Substitutions in a minibinder against a Streptomyces WYL domain protein

The target is a WYL domain-containing protein from an unclassified Streptomyces, and the sequence used may be just one domain of it. Its site combines a proline-rich stretch, a helix bearing acidic and hydrophobic side chains, and a helix near the C-terminus.

Target sequence: QGRLQPDHGASRVDGDARRAVVRLKAPLAEAARLVPPSAGVLEAESAESCRLSAGASSLDELSVHVLMMGIDFEVIEPPGLTVVLREARDRLTRALDGP

Starting binder, 92 residues: SEEEDEEELEEIEERLAEVEDARELYDLGWRLMMIMFRRLKRRRRARGEPPPPSPSTVEFFIRQWRRFIRAYARNDAAELRRLARELLRALL

A model of the two together, with the target as the first chain:
Amino acid sequence: QGRLQPDHGASRVDGDARRAVVRLKAPLAEAARLVPPSAGVLEAESAESCRLSAGASSLDELSVHVLMMGIDFEVIEPPGLTVVLREARDRLTRALDGP
Amino acid sequence: SEEEDEEELEEIEERLAEVEDARELYDLGWRLMMIMFRRLKRRRRARGEPPPPSPSTVEFFIRQWRRFIRAYARNDAAELRRLARELLRALL
Repeated sequence: QGRLQPDHGASRVDGDARRAVVRLKAPLAEAARLVPPSAGVLEAESAESCRLSAGASSLDELSVHVLMMGIDFEVIEPPGLTVVLREARDRLTRALDGP
Repeated sequence: SEEEDEEELEEIEERLAEVEDARELYDLGWRLMMIMFRRLKRRRRARGEPPPPSPSTVEFFIRQWRRFIRAYARNDAAELRRLARELLRALL
């Protein structure tokens, strides 16, 4: 199996229950500098975009991970990640705008 | 698991004492943020609280990580170490 990054220790026996692929709207070189190695694996796509493959125990964790990176992105898979992100957007709208 | 996170935390503590490289400090900060997030999730679940974390909790994590991003953009290893030590202290 391919390795994500060298920081995967032997003690992570649960593995990643959920995985996602997102398109980062940044060139690979820029993304490689900004994305911590432990966050996932980057692959080239175009001059202005790259793909991040990442894993976590849940889609809600993945949504926070991707938002934390601060790079504009699009969800490629899974559709459930898009659902979680839309719910987060709606919750933020309510929190900021009030009833 | 909680056990895996505690083992990782000990590993990070040891590595944080040795590392000088800004990129590695940045990655250690990320790993600490992930441990903190998972710990919060476990506490919420133990209290019967619904997932996912509240908007204010998500905003907190985004805001804290921006501090690492700014320090890293400046290649400021000292600030990255300081931020990582803050997280470590909160987790230990």

All structures and binding effects here were computed, and none is an experimental finding. At the start, the binder's second helix ran across target residues 32–39 and 58–69, while its third helix and the preceding loop reached target M68, R91 and L92. Each round was built on and compared with the working design, the best one so far.

Round 1 tried F37→H + P55→D, and predicted affinity was about the same. Histidine kept the phenylalanine's packing on target E61 and V64 and added a hydrogen bond to H65, while aspartate lay against R91 and L92 as proline had. Binder K41 lost its salt bridge to target D60, possibly offsetting any gain. Neither substitution was kept.

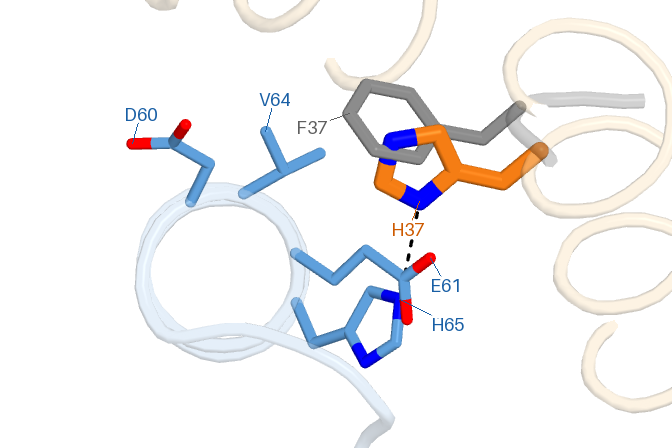
F37→H beside target D60, E61, V64 and H65, with the old side chain gray, the new one orange and target residues blue. The close-ups each come from a single predicted structure, whose polar contacts are dashed; a bond that most other predictions lack is treated as absent in the text.

In round 2, R23→W + P52→G was predicted to stabilize the complex. Arginine had hydrogen-bonded to the target's A32 backbone and touched P37, whereas tryptophan spread across R33, V35, P36 and P37, a largely nonpolar surface that plausibly suits a broad ring. Glycine gave up the loop proline's packing on target R91, but neighboring binder P53 now reached target D60. Either change may have helped, and both entered the working design.

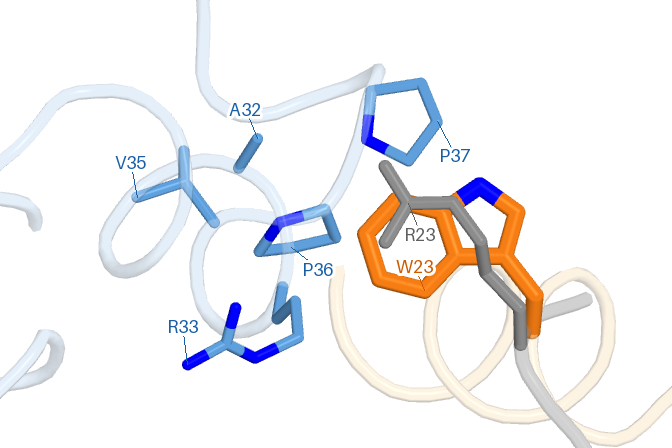
R23→W with target A32, R33, V35, P36 and P37.

Round 3, S54→E + I62→L, gave what was expected to be a weaker binder. Serine had grazed target R91, and glutamate found no lasting partner despite its complementary charge. Leucine added target M68 to isoleucine's contact with L67, but binder F61 came off target V64, so the third helix may have fitted less well.

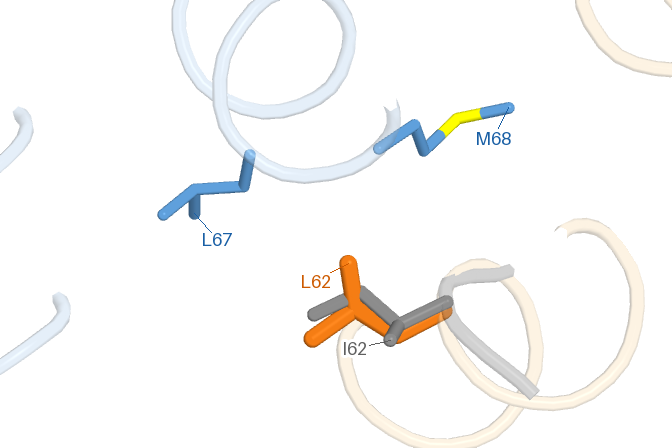
I62→L with target L67 and M68.

With F37→V + W65→F in round 4, predicted affinity was far lower. Binder F37 had covered target D60, E61 and V64, and binder W65 had rested on P36 and M68. Shrinking both perhaps removed too much packing, but the variant could not be placed reliably on the target, so its contacts are unknown.

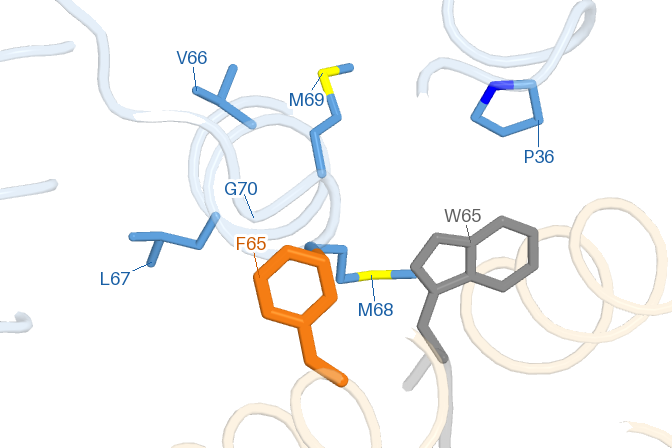
W65→F with target P36, V66, L67, M68, M69 and G70.

Round 5 paired D27→E + F37→A and was predicted to destabilize the complex severely. Glutamate preserved aspartate's hydrogen bonds to target S38, though it left P36. Alanine retained none of F37's contacts, and binder R38 lost its salt bridge to target E61. The uncovered patch seems the likelier cause, although the effects were not separated.

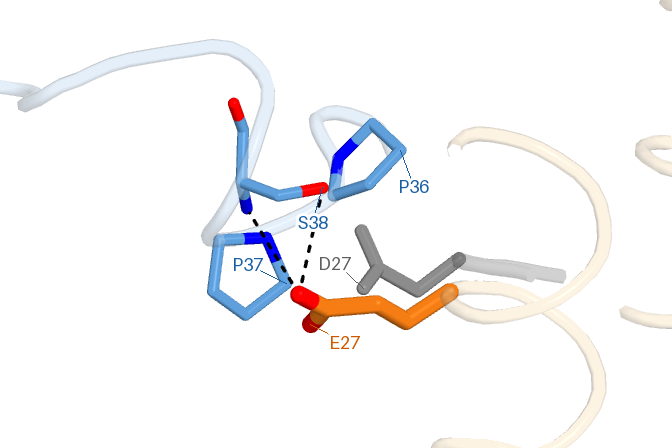
D27→E with target P36, P37 and S38.

For D27→N + I69→F, round 6, predicted affinity was lower. Asparagine reproduced aspartate's contacts without the charge, and phenylalanine reached target L34 where isoleucine had only brushed M68 and M69. Apart from a lost hydrogen bond between binder K41 and target S58, the contacts offer little explanation.

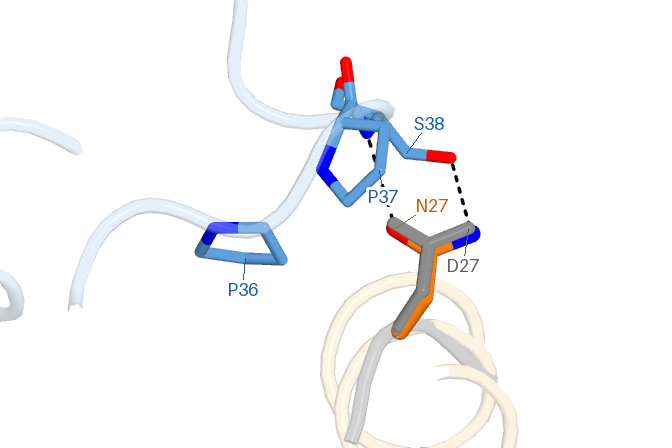
D27→N with target P36, P37 and S38.

The round 7 variant, W23→F + D27→M, was expected to be a much weaker binder. No dependable binding arrangement emerged. Phenylalanine offers less surface to the target's proline-rich stretch, and methionine cannot replace aspartate's side-chain hydrogen bonding to target S38, so either could have contributed.

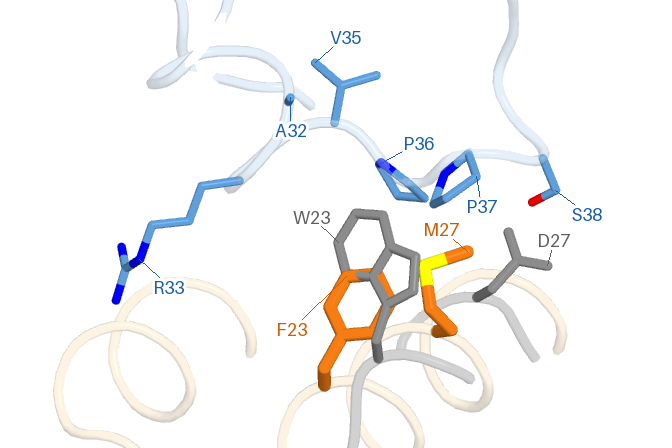
W23→F and D27→M with target A32, R33, V35, P36, P37 and S38.

Round 8 brought F37→I + I69→L, with essentially no change in predicted affinity. Isoleucine held target E61 and V64 and traded D60 for M68, suggesting that position 37 does not need a ring. Leucine made no persistent contact at the already marginal position 69. The pair was not carried forward.

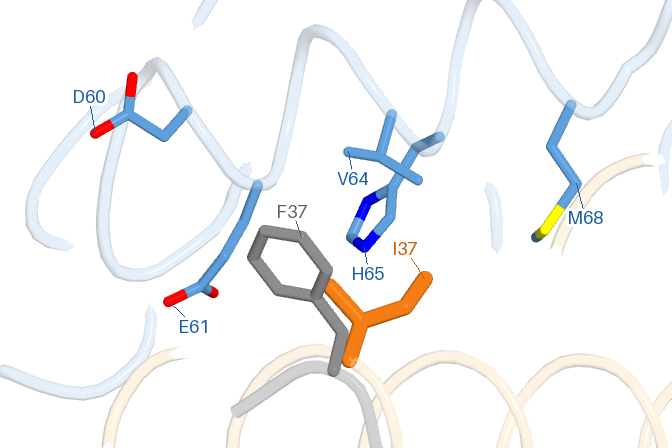
F37→I with target D60, E61, V64, H65 and M68.

In round 9, G52→N + I62→W was predicted to destabilize the complex. Asparagine packed on target R91, which glycine had only skimmed, but tryptophan lost isoleucine's firm contact with L67. Binder F37 and P53 also left target D60, and F61 left V64, as though the larger residues had shifted the fit.

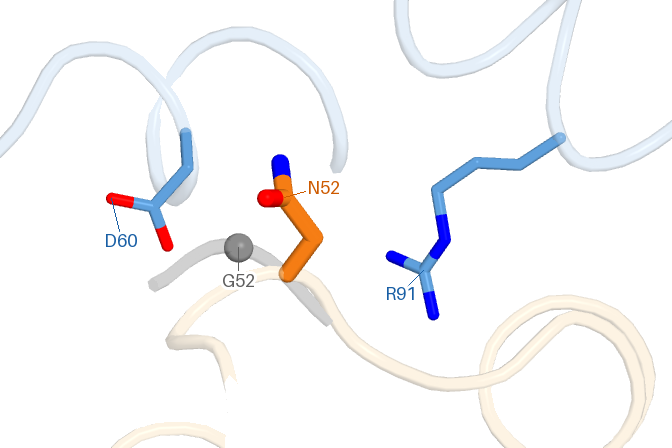
G52→N with target D60 and R91.

Round 10 tested Y26→F + F61→Y, and predicted affinity dropped sharply. At position 26 the ring still packed on target L34 and P36, but without its hydroxyl it lost the hydrogen bond to the L34 backbone. Tyrosine at 61 kept target M68 and lost V64, possibly because a hydroxyl sits poorly on that nonpolar patch.

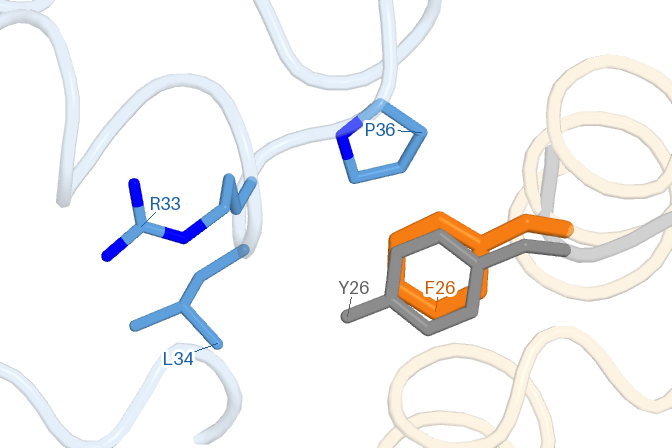
Y26→F with target R33, L34 and P36.

M34→G + Y72→L, in round 11, was expected to make a stronger binder. The contacts do not explain why. Methionine had packed on target H65 and M68, glycine scarcely reached E61 and H65, and position 72 only brushed R33 before and after. Removing bulk may have let the helices settle, although glycine usually costs helix stability. Both substitutions joined the working design.

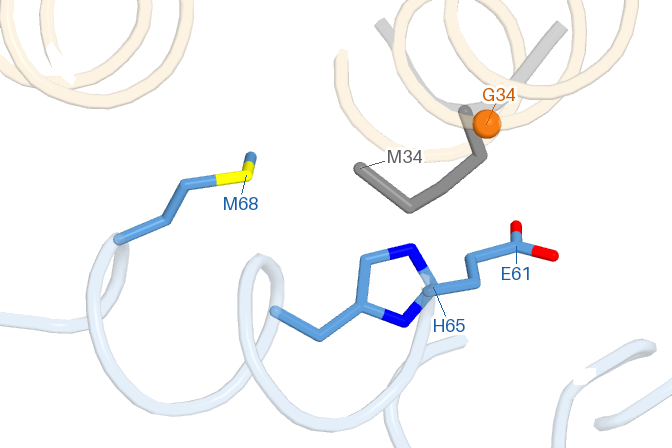
M34→G with target E61, H65 and M68.

Round 12 combined G52→P + F61→Y, and predicted affinity fell. Glycine's backbone now hydrogen-bonded to target R91, and proline lost that bond, perhaps by restricting the loop's shape. Tyrosine this time kept both of phenylalanine's partners, target V64 and M68.

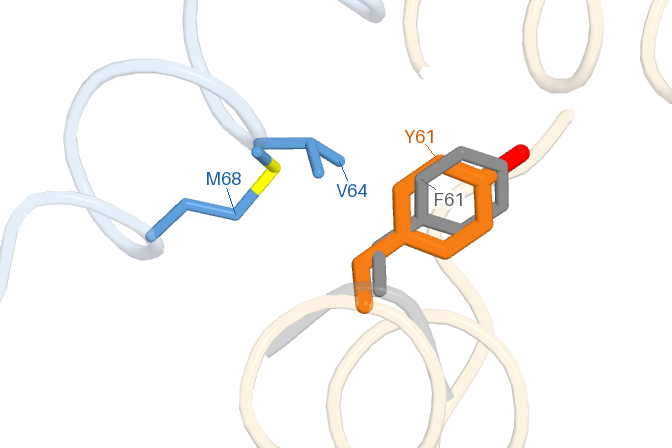
F61→Y with target V64 and M68.

In round 13, Y26→F + I62→W was predicted to destabilize the complex greatly. Phenylalanine lost both the hydrogen bond and the packing with target L34, while tryptophan kept L67 and added M68. Both rounds containing Y26→F suffered large predicted losses, whereas its partners did less harm in other pairings. That points to the tyrosine hydroxyl without isolating it.

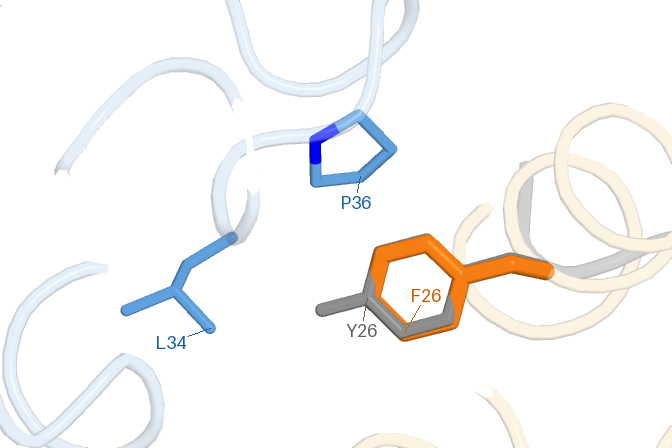
Y26→F with target L34 and P36.

Round 14, D27→N + G52→D, produced what was expected to be a far weaker binder. Its position on the target was too uncertain to read contacts from. Asparagine had preserved the bonds to target S38 in round 6, so aspartate in the loop, near the acidic target D60, may have added to the damage.

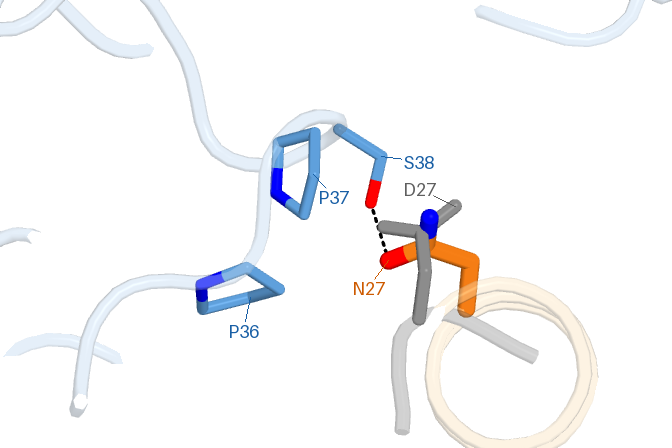
D27→N with target P36, P37 and S38.

After P55→N + L72→I in round 15, predicted affinity held level. Asparagine kept proline's packing on target R91 and L92 and exchanged the A95 contact for a hydrogen bond to the R91 backbone, seemingly an even trade. Isoleucine grazed target R33 just as leucine had. The working design stayed as it was.

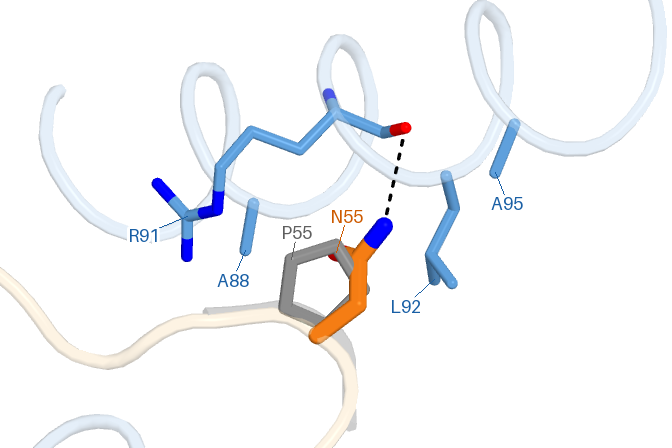
P55→N with target A88, R91, L92 and A95.

Round 16 tried F37→M + P51→S, which was predicted to leave the complex about as stable as before. Methionine covered target E61 and V64 like phenylalanine, touching H65 in place of D60. Serine only skimmed D60 from a position where proline had made no regular contact. Neither was adopted.

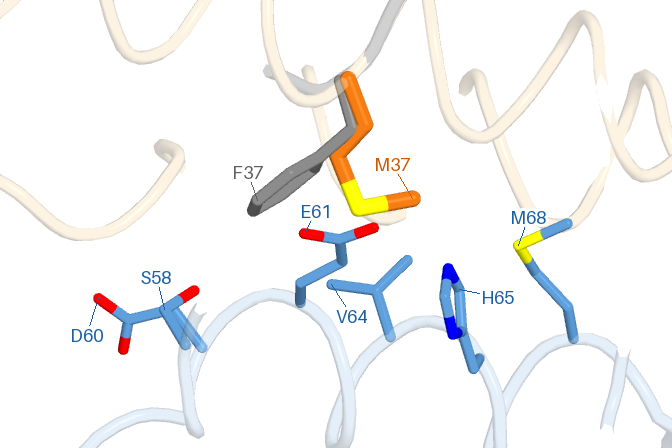
F37→M with target S58, D60, E61, V64, H65 and M68.

The best design was the one from round 11, carrying R23→W + M34→G + P52→G + Y72→L. It had a confidently modelled interface and was expected to be a stronger binder than the start.

Final sequence: SEEEDEEELEEIEERLAEVEDAWELYDLGWRLMGIMFRRLKRRRRARGEPPGPSPSTVEFFIRQWRRFIRALARNDAAELRRLARELLRALL

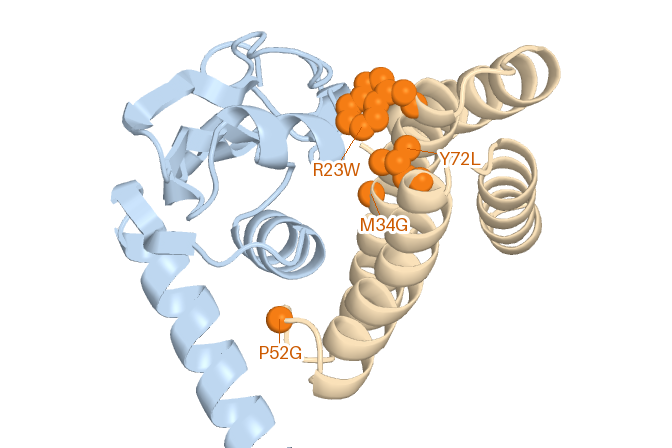
The final complex, with the target pale blue, the binder pale orange and side chains that differ from the start as orange spheres.

Although every substitution was tested in a pair, the predictions favor a recognizable pattern. Against target residues 33–38, they favor a broad ring at binder position 23, tyrosine at 26 to bond with the L34 backbone, and aspartate at 27 facing S38. Around target V64, L67 and M68, they favor hydrophobic cover from binder W30, M33, F61, I62 and W65, although W30 and M33 were never varied. Binder R38 and K41, also unvaried, supply positive charge to target E61 and D60. Position 37 appears to need enough bulk to reach target E61 and V64, with F, H, I and M all serving. Glycine is favored at 34 and at 52 near target R91, while 55 tolerates polar residues. The predictions argue against removing the hydroxyl at 26, replacing D27 or G52, shrinking 37 to alanine or valine, and putting leucine or tryptophan at 62.